The target is deoxyribose-phosphate aldolase from Actinobacillus succinogenes.

Target sequence: MQPREIAKFIDHTALTTEKTEQDILKLCDEAVAHHFRSVCINSGYIPLAKQKLTGTGVKICTVVGFPLGANLSSVKAFEAQEAIKAGAQEVDMVINVGLIKSGKWDEVRSDIEQVLHACRGTLLKVILETCLLTKAEIVHACEICRDLNVGFVKTSTGFNKSGATVADVALMRQTVGENIGVKASGGIRDTQTTLAMINAGATRIGASAGIAIIQGLQDNNGGY

Starting nanobody sequence: AVQLQASGGGFVQPGGSLRLSCAASGFTFSILTMGWFRQAPGKEREFVSAIDWSSGSTYYADSVKGRFTISRDNSKNTVYLQMNSLRAEDTATYYCAALAEDEGSDRPFKWYWGQGTQVTVSS

Every structure here is predicted, and every outcome comes from comparing computed interfaces rather than from measurement.

## Design 1: S55D

We begin in the binder's CDR2, where S55 just grazes the target's Q2. The replacement S55D puts a negatively charged side chain there.

This design is predicted to bind more weakly than the starting nanobody, which remains our parent sequence. Yet D55 makes a hydrogen bond to Q2, and packing is added elsewhere. Perhaps that bond does not repay the cost of drawing a carboxylate partly out of water.

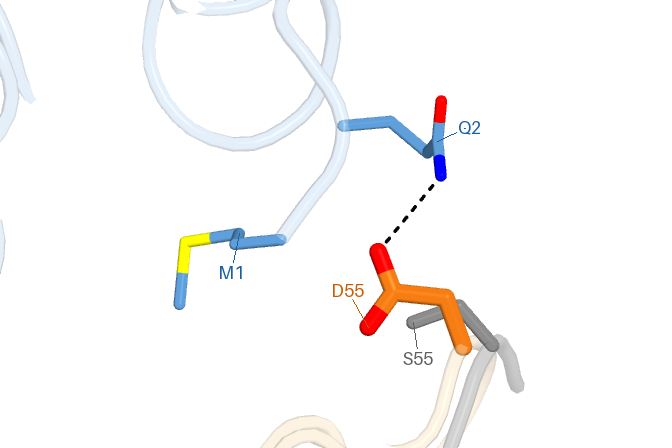
S55D beside target M1 and Q2, with the old side chain in gray, the new one in orange and target residues in blue. Dashes in these pictures mark polar contacts in a single prediction; a bond that most other predictions lack is treated as absent in the text.

## Design 2: S55D and W111Y

Now take S55D again, next to target Q2, and add W111Y in CDR3. The tryptophan hydrogen-bonds to the backbone of target I198 and rests against N199 and G201.

Predicted affinity increases, and both replacements enter the parent sequence. D55 again bonds to Q2, while Y111 lies against target R173, G201 and T203 and hydrogen-bonds to the backbones of I198 and N199. Because S55D alone is unfavorable, the gain points to W111Y. The smaller ring may simply fit this patch better.

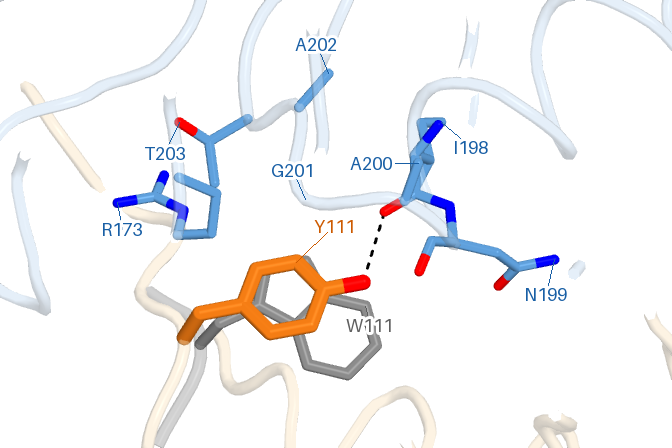
W111Y among target R173, I198, N199, G201 and T203.

## Design 3: Y111F

What does the tyrosine's hydroxyl contribute? Y111F removes it from the residue that bonds to the target backbone at I198 and N199.

Predicted affinity stays about level, so we keep Y111. The phenylalanine makes neither hydrogen bond but still leans on target R173 and G201, and binder E44 gains a salt bridge to target K135. The hydroxyl seems dispensable, possibly because its bonds to the target only replace bonds to water.

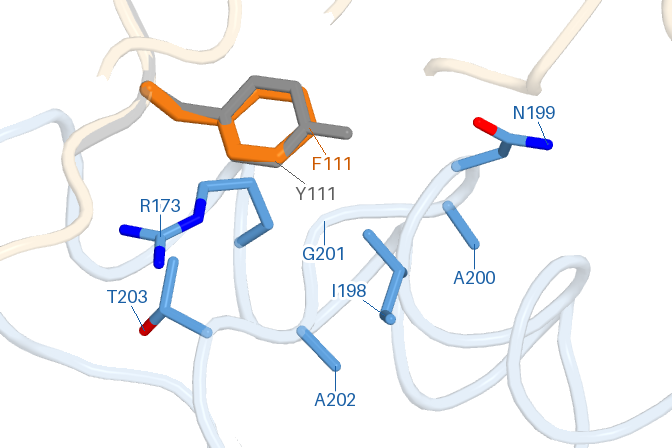
Y111F with target R173 and the stretch from I198 to T203.

## Design 4: D55V and Y112T

Here D55V replaces the aspartate that hydrogen-bonds to target Q2, and Y112T replaces a CDR3 tyrosine that only brushes target E178.

The pair is predicted to bind worse than the parent sequence, and neither replacement is kept. V55 loses the hydrogen bond and merely skims target M1 and Q2, while T112 stays at the fringe of E178. A salt bridge from binder E103 to target K8 also disappears. These polar losses could matter, but we cannot assign the result to either replacement.

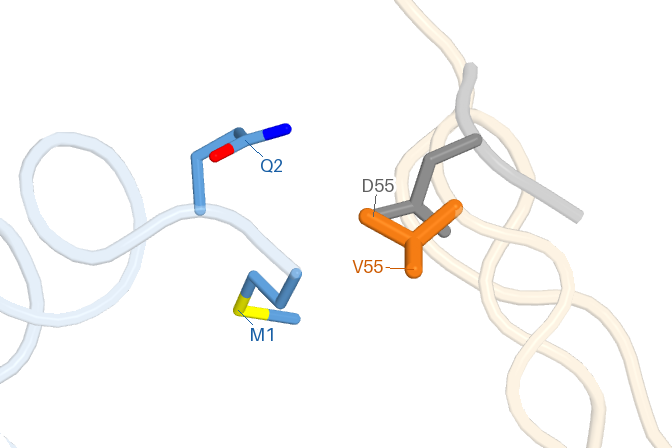
D55V next to target M1 and Q2.

## Design 5: P108G

Within CDR3, P108 sits against target R37. P108G exchanges the most constrained amino acid for the most flexible.

The design is predicted to bind more tightly and becomes the parent sequence. G108 itself hardly reaches R37. However, its neighbor R107 gains a backbone hydrogen bond to target R204, binder L32 meets target E5, and binder E44 pairs with target K135. Other contacts go, including the salt bridge from binder E101 to target K8. A plausible reading is that glycine lets the loop settle in a way proline resists.

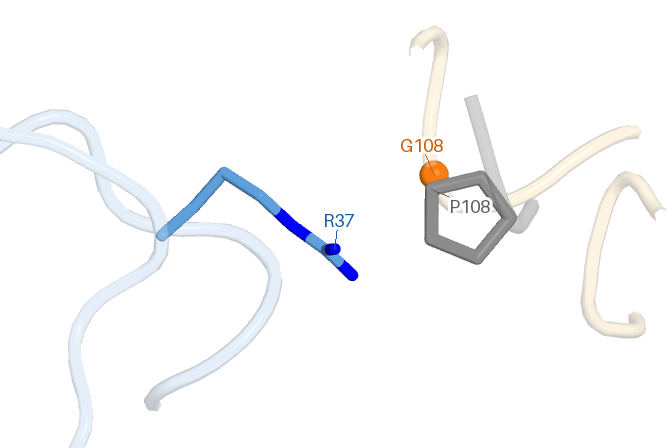
P108G beside target R37.

## Design 6: T33W and L99N

T33W puts a bulky ring in CDR1, where threonine makes only faint contact with target M1. Alongside it, L99N places a polar amide in CDR3, where leucine lies against target F9.

Predicted affinity decreases sharply, and the parent sequence stands. The binder can no longer be placed reliably on the target, so we have no new contacts to interpret. Tryptophan might crowd the interface, asparagine might spoil a hydrophobic contact, or both.

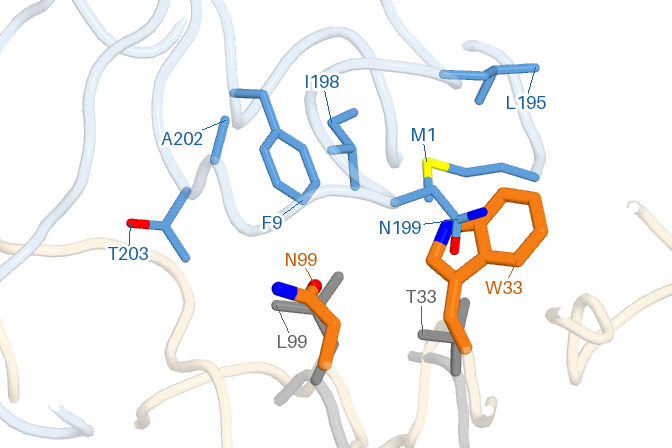
T33W and L99N with target residues including M1, F9, I198 and T203.

## Design 7: R107Q and K110H

Consider next two positive charges in CDR3, changed by R107Q and K110H. R107 rests on target F152 and makes backbone-mediated hydrogen bonds with G151 and R204. K110 lies along target E178 and hydrogen-bonds to N179.

With both replacements, the nanobody is predicted to bind more weakly, so we leave them behind. Q107 retains the G151 and F152 contacts and bonds to the backbone of N179, but H110 scarcely reaches target E178 and T203. Losing lysine's reach, or positive charge near acidic E178, may be the cost, although the two replacements cannot be separated.

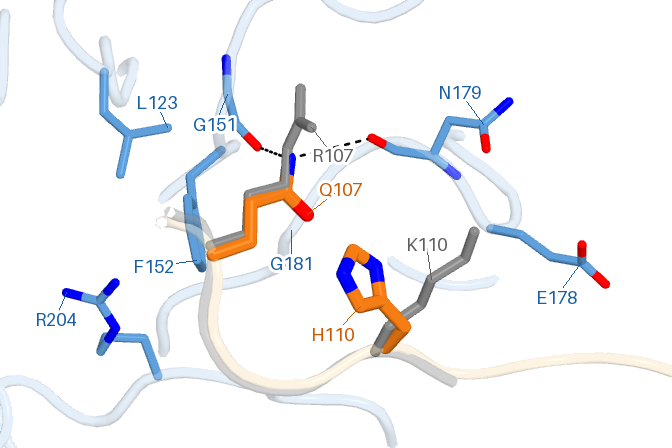
R107Q and K110H with target G151, F152, E178, N179 and R204.

## Design 8: D55M

Back in CDR2, D55M swaps the aspartate bonded to target Q2 for a flexible, nonpolar side chain.

There is little change in predicted affinity, and D55 stays. Methionine packs against target M1 and Q2, while binder Y59 loses its hydrogen bond to the M1 backbone. Packing and polar contacts appear to trade about evenly here.

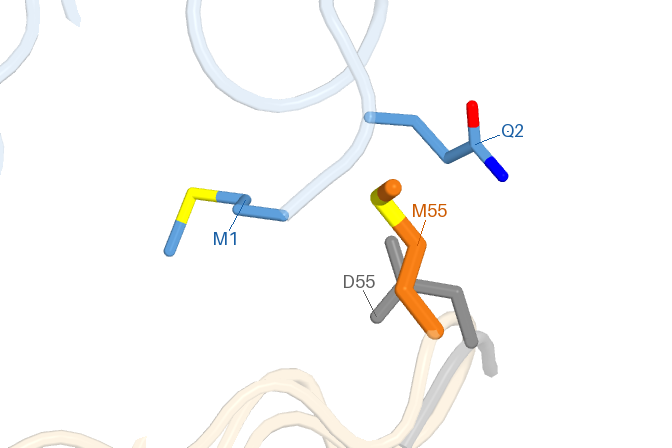
D55M alongside target M1 and Q2.

## Design 9: Y111Q

In the parent sequence, Y111 now bonds to the backbone of target I198 and presses against G201 and T203. Y111Q replaces its ring with a fairly long, polar side chain.

This design is predicted to bind about equally well, and we retain tyrosine. Q111 makes only light contact with target R173, E178, G201 and T203, so an aromatic ring does not appear essential. Shifts elsewhere, such as a new bond from binder S57 to the target's M1 backbone, may compensate.

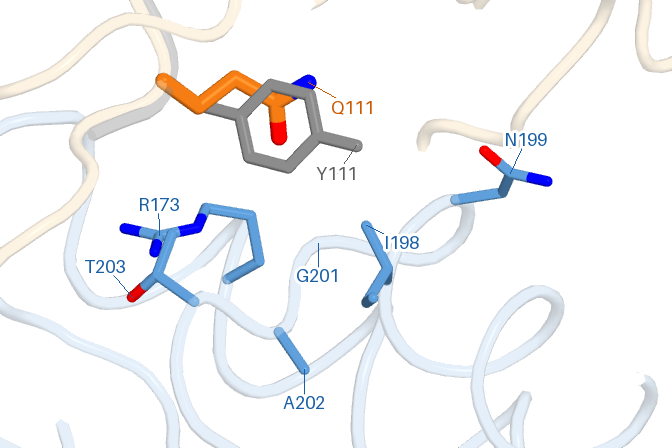
Y111Q surrounded by target R173, I198, G201 and T203.

## Design 10: D52F

D52 in CDR2 hydrogen-bonds to the backbone of target M1, but it also sits near another negative charge, target E5. D52F substitutes an uncharged aromatic ring.

Predicted affinity decreases, so D52 remains. F52 packs against M1 without the hydrogen bond, and binder F37 loses its contact with target A200. Any relief of charge repulsion seems to be outweighed, perhaps by the difficulty of fitting a large ring where a small polar group sat.

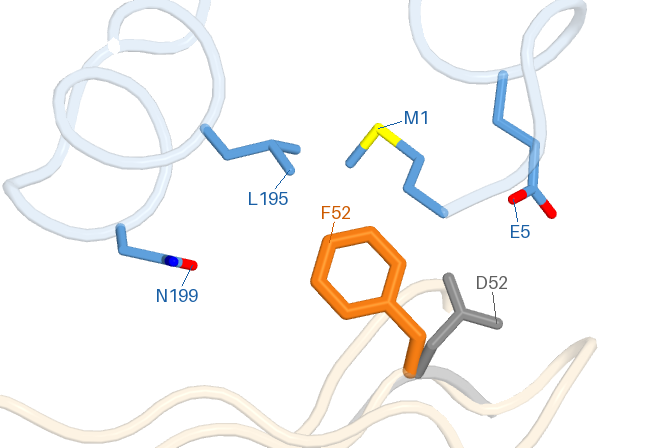
D52F near target M1, E5, L195 and N199.

## Design 11: F109Y

F109 in CDR3 nestles against target K8, F9 and T203. F109Y adds a hydroxyl to its ring.

The result is essentially a tie in predicted affinity, and the parent sequence keeps F109. Tyrosine preserves the packing with K8 and F9, though not T203. Nearby, binder D106 gains a salt bridge to target K59 as binder R107 loses contacts. The ring common to both residues probably does the useful work.

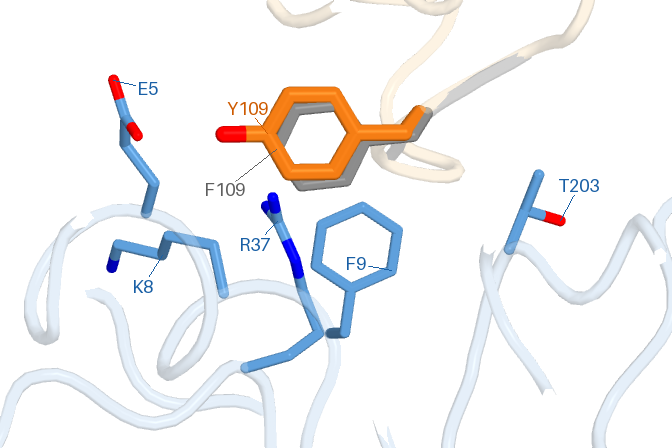
F109Y with target E5, K8, F9, R37 and T203.

## Design 12: Y111A

Y111A trims to a methyl group the binder side chain that meets target I198, G201 and T203.

The nanobody is predicted to bind far worse, and Y111 is retained. Alanine contacts target R173 but loses the tyrosine's partners, and polar contacts made by binder E44, D55 and Y59 vanish too. Since phenylalanine and glutamine are tolerated, the likely requirement is enough side chain to occupy this space.

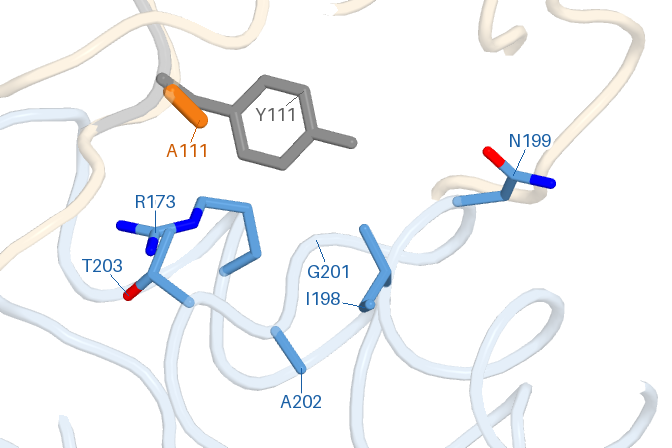
Y111A facing target R173, I198, G201 and T203.

## Design 13: Y59V

Y59 in CDR2 spans two parts of the target, bonding to the M1 backbone and resting on N199. Y59V puts a short, branched side chain there.

This design is predicted to bind more weakly and is set aside. Valine only grazes N199 and has no hydroxyl to offer M1. Binder W113 also loses its backbone hydrogen bond with target E178. Tyrosine's length is probably what lets it serve both sites.

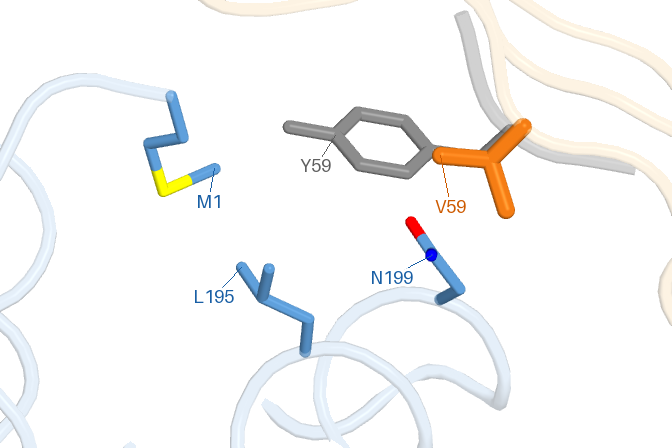
Y59V with target M1, L195 and N199.

## Design 14: F29S

F29 in CDR1 has no consistent contact with the target. F29S exchanges its ring for a small polar group.

Predicted affinity increases slightly, and the replacement is kept. S29 makes no consistent contact either, while binder L32 loses its packing with target E5 and binder R107 its backbone bond to target R204. The contacts do not explain this small gain.

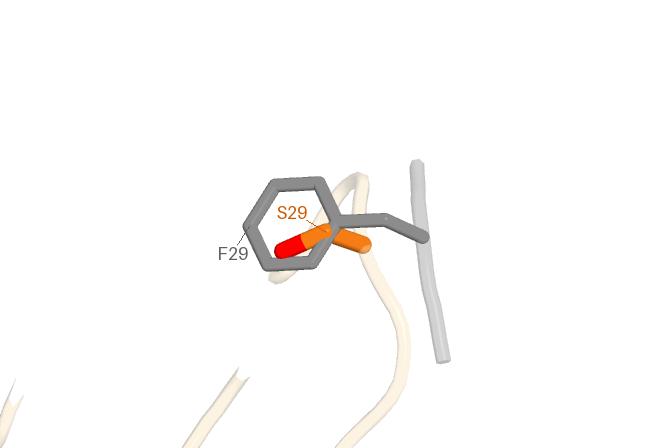
F29S, with no target residue close enough to be drawn.

## What the predictions favor

The best design carries F29S, S55D, P108G and W111Y, and is predicted to bind far more tightly than the starting nanobody.

Final sequence: AVQLQASGGGFVQPGGSLRLSCAASGFTSSILTMGWFRQAPGKEREFVSAIDWSDGSTYYADSVKGRFTISRDNSKNTVYLQMNSLRAEDTATYYCAALAEDEGSDRGFKYYWGQGTQVTVSS

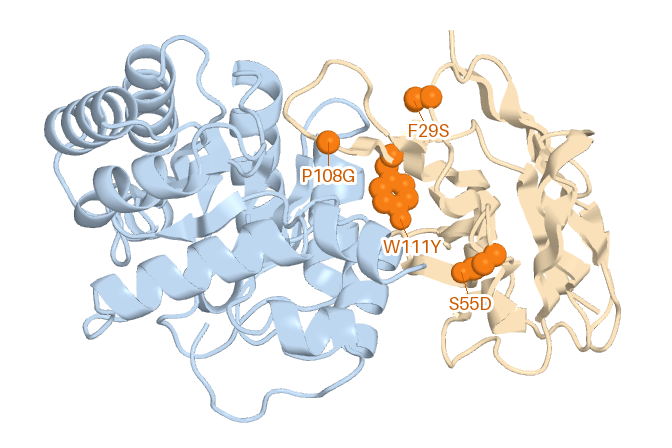
The whole final complex, with the target in pale blue, the binder in pale orange and side chains that differ from the start as orange spheres.

Much of the modelled interface runs through CDR3. Binder L99 and F109, helped by L32 in CDR1, cover target F9. Binder R107 and K110 reach target G151, F152, E178 and N179, and binder Y111 sits among target R173, I198, G201 and T203. In CDR2, D52 and Y59 hold the target's M1 backbone. The binder's framework contributes through F37, E44, R45, F47 and W113, none of which is varied here.

On the binder, the predictions favor tyrosine, phenylalanine or glutamine at 111, glycine over proline at 108, and, slightly, serine at 29. They favor keeping the small polar D52 and the long Y59, and accept either phenylalanine or tyrosine at 109. At 55, aspartate and methionine are comparable, but S55D is unfavorable on its own and should not be read as a gain.

The predictions argue against removing the charges at 107 and 110 together, and against pairing D55V with Y112T. Most strongly, they disfavor shrinking 111 to alanine or combining T33W with L99N.